Biochemist: The target is a PH domain-containing protein from Nostoc sp., with this sequence: MSFNSFSDETKAYVLEGVALASDEKPCILSFVNLNHWCLITNERLIWTNYQEFNNLHYEAIETVDINKESLLRLGAYFKKQNQEINIKTESGENFIVNIGEAGGSVFALLSVLGWAVAKKKH

The starting minibinder is: QSPFETLEQAAELLKSLPKKERKKHIKKKIEWILFYYGEDEAEEHLKKMKKVARAVDLSVKDFEKIEKEAKQ

Folding the sequences together gives this model.
Amino acid sequence: MSFNSFSDETKAYVLEGVALASDEKPCILSFVNLNHWCLITNERLIWTNYQEFNNLHYEAIETVDINKESLLRLGAYFKKQNQEINIKTESGENFIVNIGEAGGSVFALLSVLGWAVAKKKH
Amino acid sequence: QSPFETLEQAAELLKSLPKKERKKHIKKKIEWILFYYGEDEAEEHLKKMKKVARAVDLSVKDFEKIEKEAKQ
Repeated sequence: MSFNSFSDETKAYVLEGVALASDEKPCILSFVNLNHWCLITNERLIWTNYQEFNNLHYEAIETVDINKESLLRLGAYFKKQNQEINIKTESGENFIVNIGEAGGSVFALLSVLGWAVAKKKH
Repeated sequence: QSPFETLEQAAELLKSLPKKERKKHIKKKIEWILFYYGEDEAEEHLKKMKKVARAVDLSVKDFEKIEKEAKQ
């Protein structure tokens, strides 16, 4: 999960695709494969979904939460199988982000993201 | 400025918030711990959260009240 705990090859690959600001630091990485990863920096959430490169600065995020449709669909399997989080932006957009990890990792990322968003709002 | 790389480091983001907001976010995290692990497995994670709450200037009494509320 810590970005610095990943191999130099993986870190270089992720950073090569991202134009980090000079004072922006990579913090947490969830890495499934070359086309599916999620990076948390001190300023934003960055992710891929096989089709496009996405990012959201914390200032633009209103809330992060579980996907309630996923909870209803998965039922008893939600705890072990859910890999999705919901992001609602201040402009009213909604994103479903597949972090590629299930279980406790989802709730850890929800906490980190929620705290980073809260910090920017105060 | 140090980046946050762990949950404990990310908790430092809460220190700059009003106490009411810090309590709200800690309570939400406790609710997720109880939901995911259940009461039997949650104890170890709640011990860690007690340390996190202390690190962001919440008293043991504050934490115990929040924990009790989250269990309802």

Structural biologist: Every structure and every verdict on binding here is computed, not measured.

Biochemist: The first design puts tyrosine in place of the binder's Trp32 and phenylalanine in place of Tyr36. What happens?

Structural biologist: Both sit in helix 2, where Trp32 touches the target's Ile66 and Phe107, and Tyr36 its Lys79. Predicted affinity falls sharply, and no reliable binding arrangement emerges. The smaller ring or the missing hydroxyl could be responsible. The starting design remains the template for further swaps.

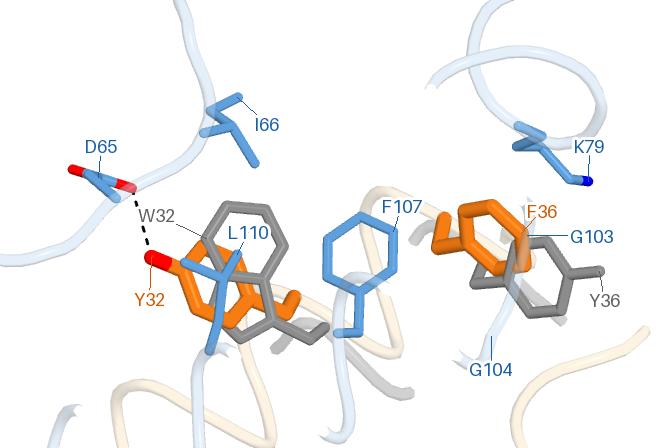
Tyrosine in place of Trp32 and phenylalanine in place of Tyr36 near the target's Ile66, Lys79 and Phe107, with old side chains gray, new ones orange and target residues blue. In every panel, a dashed line is a polar contact in that particular model; the text follows the consensus of the predictions, so the two can differ.

Biochemist: What about phenylalanine in place of the binder's Leu14?

Structural biologist: This helix 1 leucine rests against the target's Trp115. The modelled interaction gets much weaker, with no dependable placement of the binder. A rigid ring may not fit where leucine does.

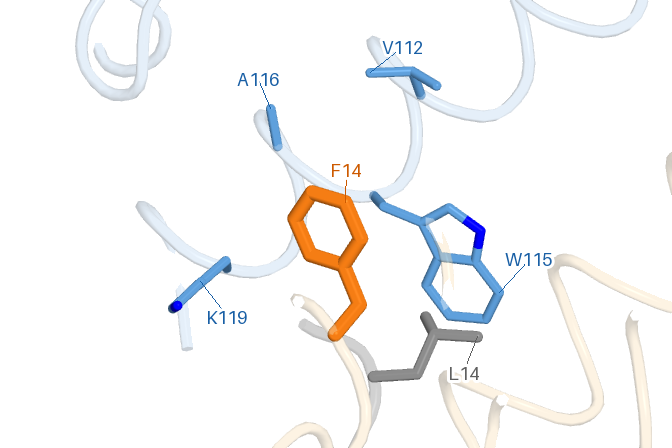
Phenylalanine in place of Leu14, with the target's Val112, Trp115 and Ala116.

Biochemist: And phenylalanine in place of the binder's Leu13, with glutamate in place of Phe35?

Structural biologist: Leu13, in helix 1, meets the target's Trp115, Ala116 and Lys119, while Phe35, in helix 2, has a backbone hydrogen bond with its Lys79. The pair is expected to hurt badly and leaves the complex uncertain. Either added bulk or added charge might be the cause.

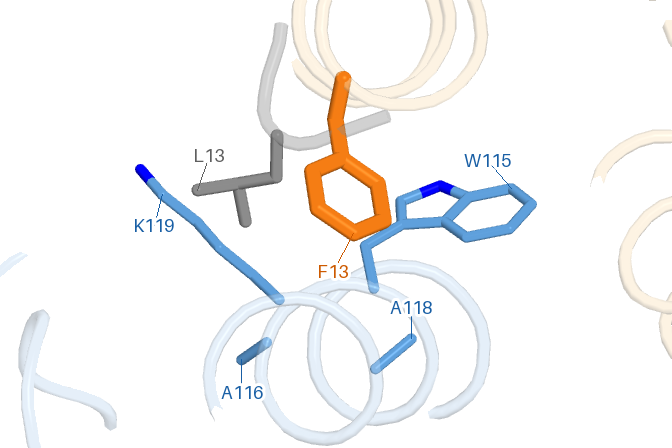
Phenylalanine in place of Leu13, with the target's Trp115, Ala116 and Lys119.

Biochemist: How does methionine in place of the binder's Val56 fare?

Structural biologist: Val56 lies in helix 3, without lasting contact with the target. Predicted affinity is far lower, and the binder finds no convincing position. Contacts don't explain this; perhaps the longer side chain disturbs the binder's own fold.

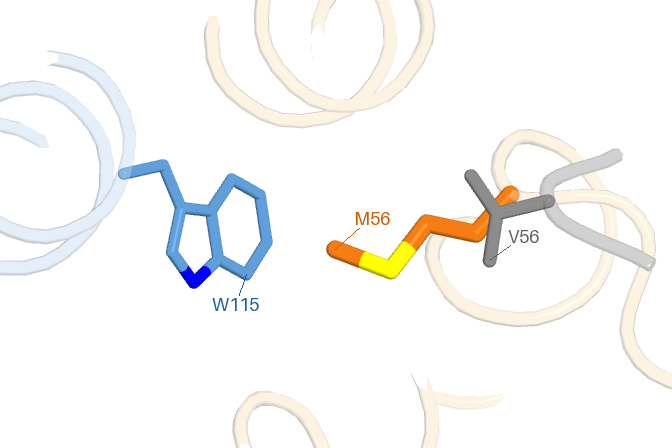
Methionine in place of Val56, with the target's Trp115.

Biochemist: Take methionine in place of the binder's Leu13, with phenylalanine in place of Tyr36.

Structural biologist: The leucine touches the target's Trp115, Ala116 and Lys119, and the tyrosine its Lys79. Predicted affinity falls steeply, without a trustworthy complex. Both designs lacking the Tyr36 hydroxyl have suffered, which hints that it matters, but each carries a second swap.

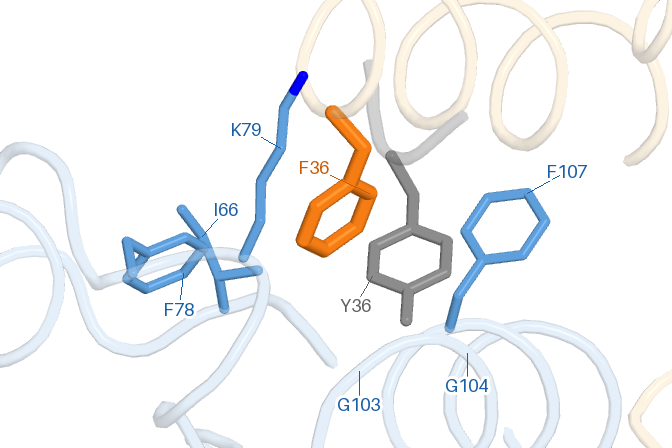
Phenylalanine in place of Tyr36, with the target's Ile66, Phe78 and Lys79.

Biochemist: What does glutamine in place of the binder's His25 do?

Structural biologist: From helix 2, His25 leans on the target's Trp115 and Ala118. The swap is expected to hurt greatly, and the binding mode becomes unclear. Histidine's flat ring may suit the tryptophan better than a flexible amide does.

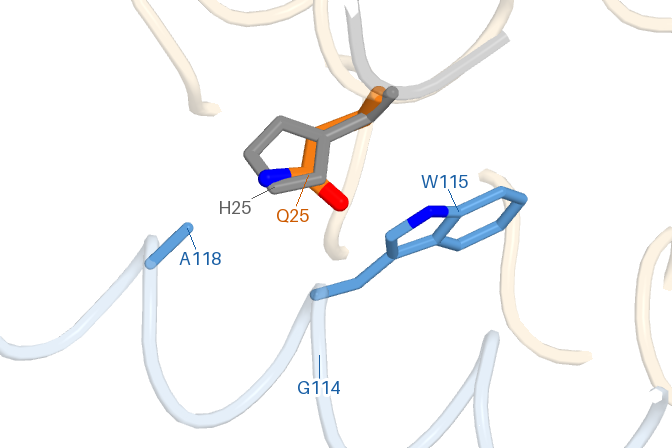
Glutamine in place of His25, with the target's Gly114, Trp115 and Ala118.

Biochemist: Suppose methionine goes in place of both Leu13 and Val56 in the binder.

Structural biologist: Leu13 lies against the target's Trp115, Ala116 and Lys119; Val56 has no regular partner there. The modelled interaction gets far weaker, with no credible arrangement. Met56 alone does the same, so this says little about Met13.

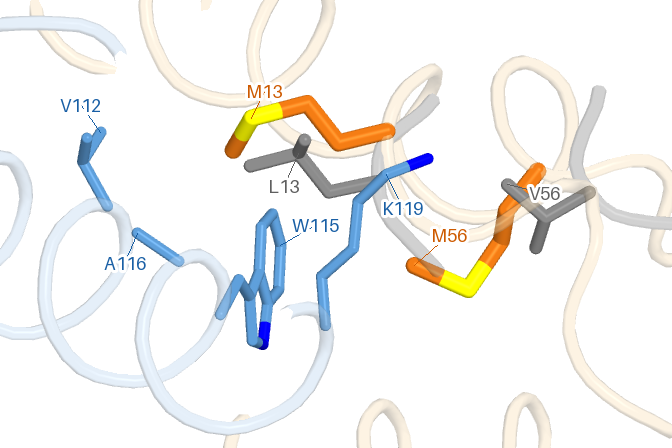
Methionine in place of Leu13 and Val56, with the target's Val112, Trp115, Ala116 and Lys119.

Biochemist: What about isoleucine in place of the binder's Thr6, with tyrosine in place of Trp32?

Structural biologist: Thr6, in helix 1, has no consistent target contact, and Trp32 touches the target's Ile66 and Phe107. Predicted affinity rises sharply, and this design becomes the template. Ile6 reaches the target's Ala108, while Tyr32 keeps Phe107 and trades Ile66 for Leu110. The binder's Tyr36 also gains the target's Phe78, and its Glu41 forms a salt bridge with the target's Lys79. Wider nonpolar contact and the charge pair plausibly contribute, though neither swap can take the credit alone.

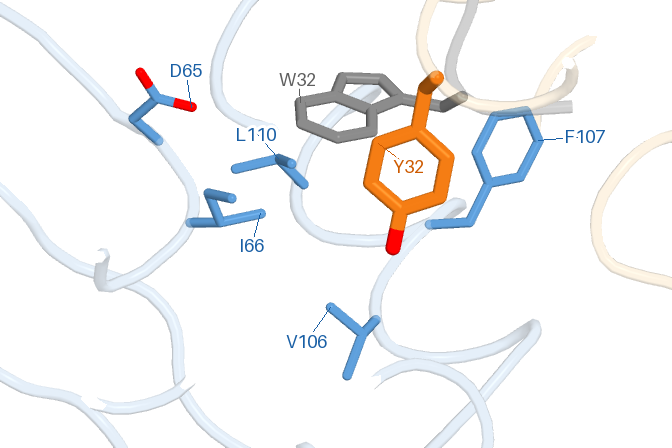
Tyrosine in place of Trp32, with the target's Ile66, Phe107 and Leu110.

Biochemist: On that template, what of leucine in place of Phe4 and valine in place of Ala10?

Structural biologist: In helix 1, Phe4 touches the target's Phe107, and Ala10 its Val112 and Trp115. Predicted affinity is much lower, and the binder's position is unresolved. Losing an aromatic partner or crowding alanine's small space could each account for it.

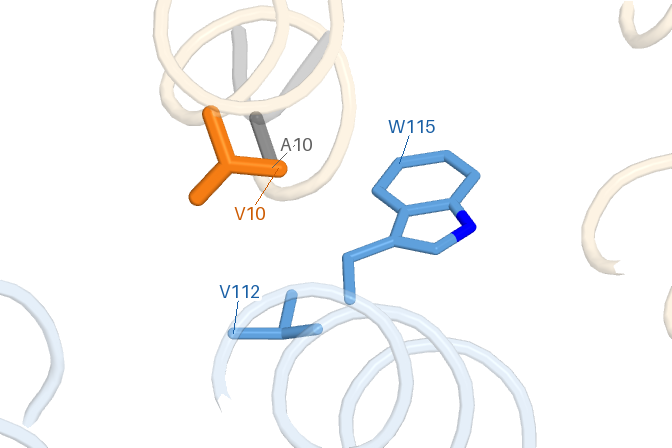
Valine in place of Ala10, with the target's Val112 and Trp115.

Biochemist: And tyrosine in place of both Leu7 and Leu14 in the binder?

Structural biologist: Leu7, in helix 1, nestles among the target's Phe107, Ala108, Ser111 and Trp115, and Leu14 shares that tryptophan. These swaps are expected to hurt severely; no well-defined complex results. Both rings tried at position 14 accompany large losses, suggesting limited room, though Tyr7 may contribute too.

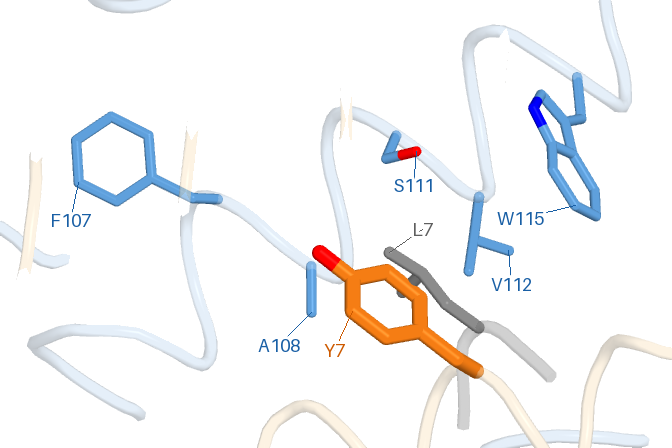
Tyrosine in place of Leu7, with the target's Phe107, Ala108, Ser111 and Trp115.

Biochemist: How about glutamate in place of the binder's Pro3?

Structural biologist: Pro3, at the start of helix 1, touches the target's Gly104. The modelled interaction gets much weaker. Glu3 keeps that contact and the binder's Phe35 gains the target's Phe78, but Leu7 loses the target's Ser111 and Glu41 its salt bridge to the target's Lys79. Proline's rigidity may help seat the whole binder.

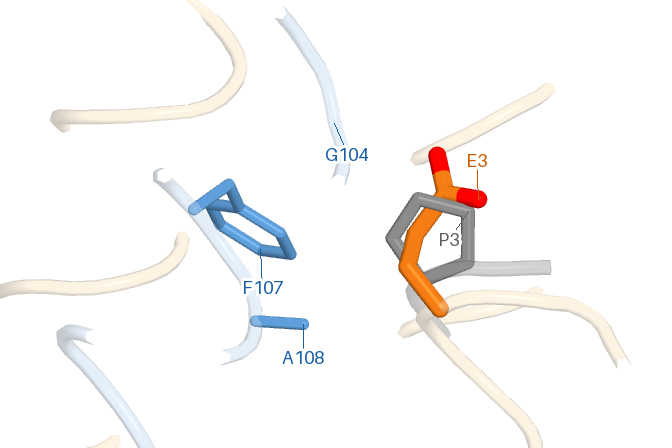
Glutamate in place of Pro3, with the target's Gly104, Phe107 and Ala108.

Biochemist: Consider tryptophan in place of the binder's Phe4 and tyrosine in place of Leu13.

Structural biologist: Phe4 meets the target's Phe107, and Leu13 its Trp115 and Ala116. Predicted affinity falls a long way, leaving no reliable pose. Both side chains grow, so crowding is plausible at either site.

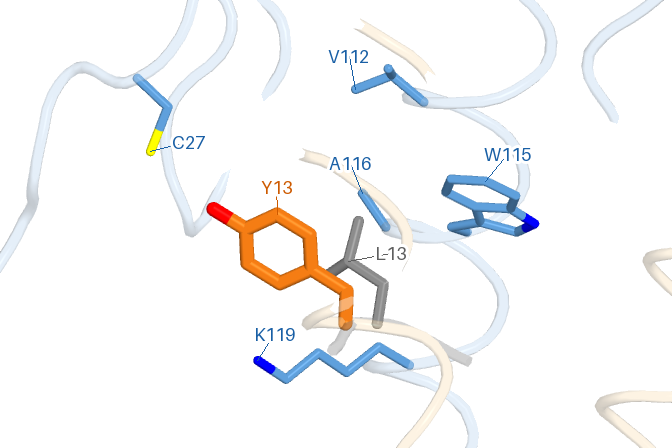
Tyrosine in place of Leu13, with the target's Trp115, Ala116 and Lys119.

Biochemist: What follows from valine in place of the binder's Leu17 and aspartate in place of Ile26?

Structural biologist: Leu17, in a loop, touches the target's Ala118 and His122; Ile26, in helix 2, only grazes its Trp115. Predicted affinity is far lower, and how the chains meet is uncertain. Valine may be too short, or aspartate may bring charge into nonpolar surroundings.

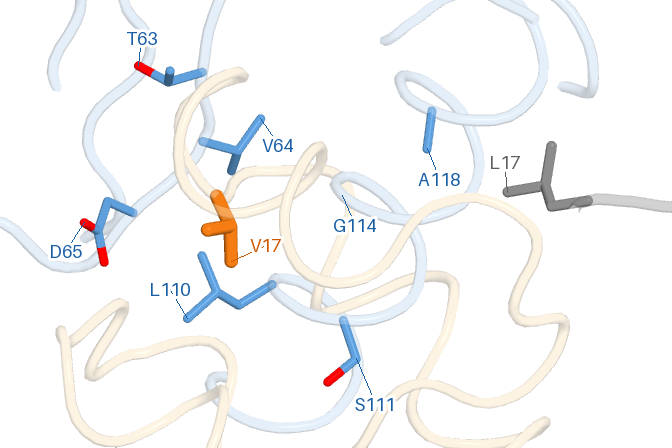
Valine in place of Leu17, overlaid on the template's pose, with the target's Ser111, Gly114 and Ala118.

Biochemist: And isoleucine in place of the binder's Leu7?

Structural biologist: The leucine contacts the target's Phe107, Ala108, Ser111 and Trp115. The modelled interaction gets far weaker. Ile7 loses Ser111 but keeps the rest, and the binder's Lys29 gains the target's Trp115. These side chains are isomers, so shape probably matters: isoleucine branches nearer the backbone and may fill the site less well.

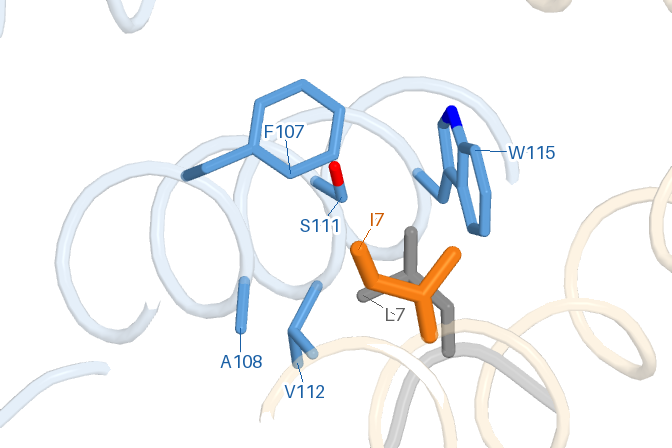
Isoleucine in place of Leu7, with the target's Phe107, Ala108, Ser111 and Trp115.

Biochemist: What about phenylalanine in place of the binder's Tyr37?

Structural biologist: Tyr37, in helix 2, just brushes the target's Lys79. Predicted affinity is higher, so Phe37 joins Ile6 and Tyr32 in the template. It lies against the target's Lys79 and Phe107 and has a backbone hydrogen bond with that lysine. Without a hydroxyl to accommodate, the ring can probably settle closer to the aromatic neighbor and the lysine's hydrocarbon stem.

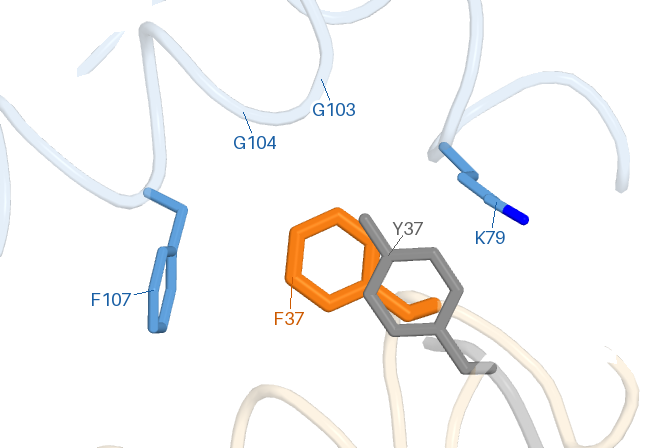
Phenylalanine in place of Tyr37, with the target's Lys79 and Phe107.

Biochemist: How does leucine in place of the template's Phe4 do alone?

Structural biologist: Phe4 rests on the target's Phe107. The swap is expected to hurt greatly, and the binder cannot be placed with confidence. So Leu4 needs no accompanying swap to cause a large loss. With the tryptophan design also faring poorly, this site seems to favor a ring of phenylalanine's size.

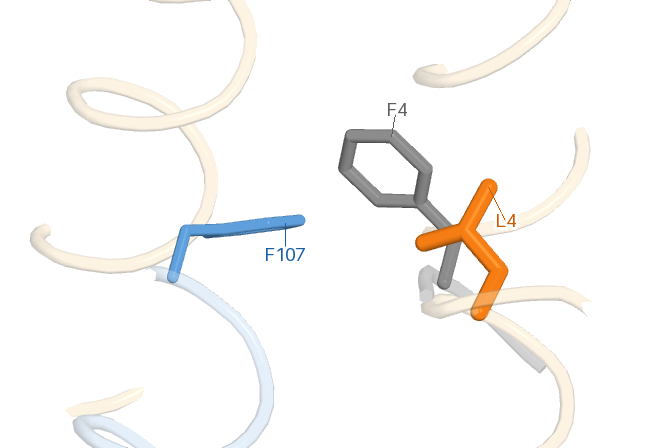
Leucine in place of Phe4, with the target's Phe107.

Biochemist: And methionine in place of the binder's Leu13, with arginine in place of Lys28?

Structural biologist: Leu13 touches the target's Trp115 and Ala116, while Lys28, in helix 2, has no persistent target partner. Predicted affinity falls. Met13 keeps both contacts and adds the target's Val112, and Arg28 stays unengaged. The contacts don't explain the decline, and either swap could cause it.

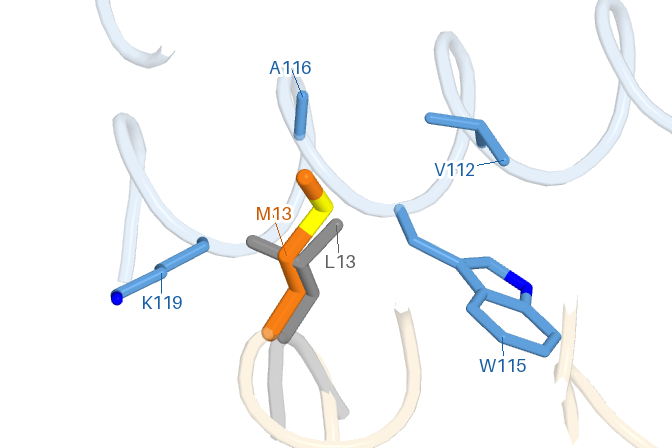
Methionine in place of Leu13, with the target's Val112, Trp115 and Ala116.

Biochemist: What happens with serine in place of the binder's Lys29?

Structural biologist: This helix 2 lysine lies along the target's Phe107 and Ser111 and hydrogen bonds to that serine. The modelled interaction gets weaker. Ser29 keeps the bond but not the packing, and the binder's Phe37 stops packing against the target's Lys79. The binder's Gln1 and Ser16 gain hydrogen bonds to the target's Ser2 backbone and Lys119, respectively, and Pro3 reaches the target's Phe107. These apparently cannot replace what lysine's long stem supplies.

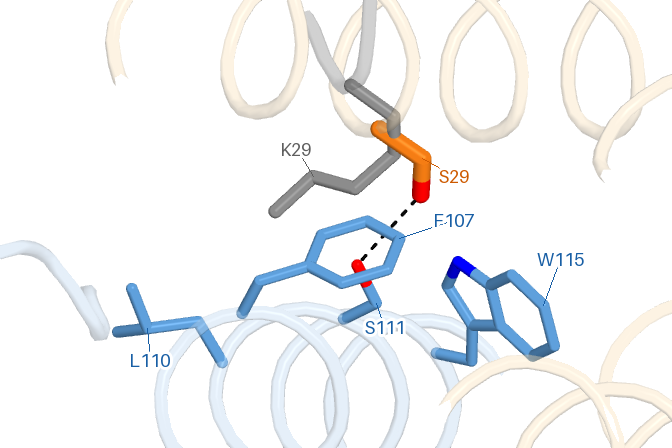
Serine in place of Lys29, with the target's Phe107 and Ser111.

Biochemist: What does glutamine in place of His25 do on this template?

Structural biologist: Here the histidine touches the target's Trp115. Predicted affinity is lower, though the drop is milder than in the starting design. Gln25 still meets the tryptophan, and the binder's Glu21 gains the target's His122. Both results suggest that a ring makes the better partner here.

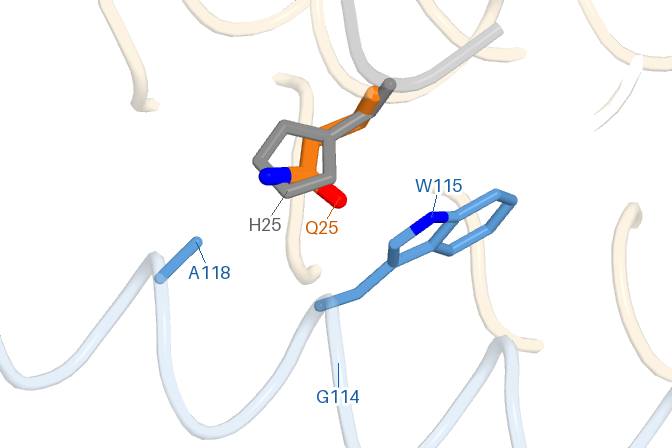
Glutamine in place of His25, with the target's Gly114, Trp115 and Ala118.

Biochemist: Which design comes out best overall?

Structural biologist: The one with isoleucine in place of Thr6, tyrosine in place of Trp32 and phenylalanine in place of Tyr37. Its predicted affinity is far higher than the starting design's, and its interface is modelled with confidence: QSPFEILEQAAELLKSLPKKERKKHIKKKIEYILFYFGEDEAEEHLKKMKKVARAVDLSVKDFEKIEKEAKQ

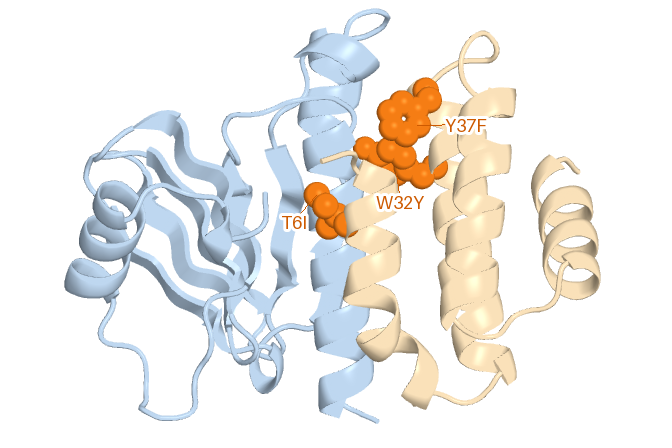
The whole final complex, with the target pale blue, the binder pale orange and side chains that differ from the start as orange spheres.

Biochemist: So what does this target want from a binder?

Structural biologist: The predictions favor closely fitted, mostly nonpolar side chains around the target's helical Phe107 and Trp115. The binder's Phe4, Tyr32, Ile33 and Phe37 surround Phe107, and Ala10, Leu13, Leu14 and His25 gather at Trp115. Leucine at binder position 7 spans both patches, while Lys29 supplies a long stem and a hydrogen bond to the target's Ser111.

At the edges, they favor rigid Pro3 by the target's Gly104, nonpolar Ile6 by its Ala108, and Leu17 by its Ala118 and His122. The binder's Tyr36 covers the target's Ile66, Leu71 and Phe78, and the target's Lys79 takes a hydroxyl-free ring from Phe37 and a negative charge from Glu41.

In the binder, they disfavor isoleucine at 7, a ring at 14, glutamate at 3, methionine at 56, a shortened Lys29, and removing the ring at 4 or 25. Larger side chains at 10 and 13, valine at 17, aspartate at 26, glutamate at 35 and phenylalanine at 36 also look unfavorable, but that evidence comes only from paired swaps.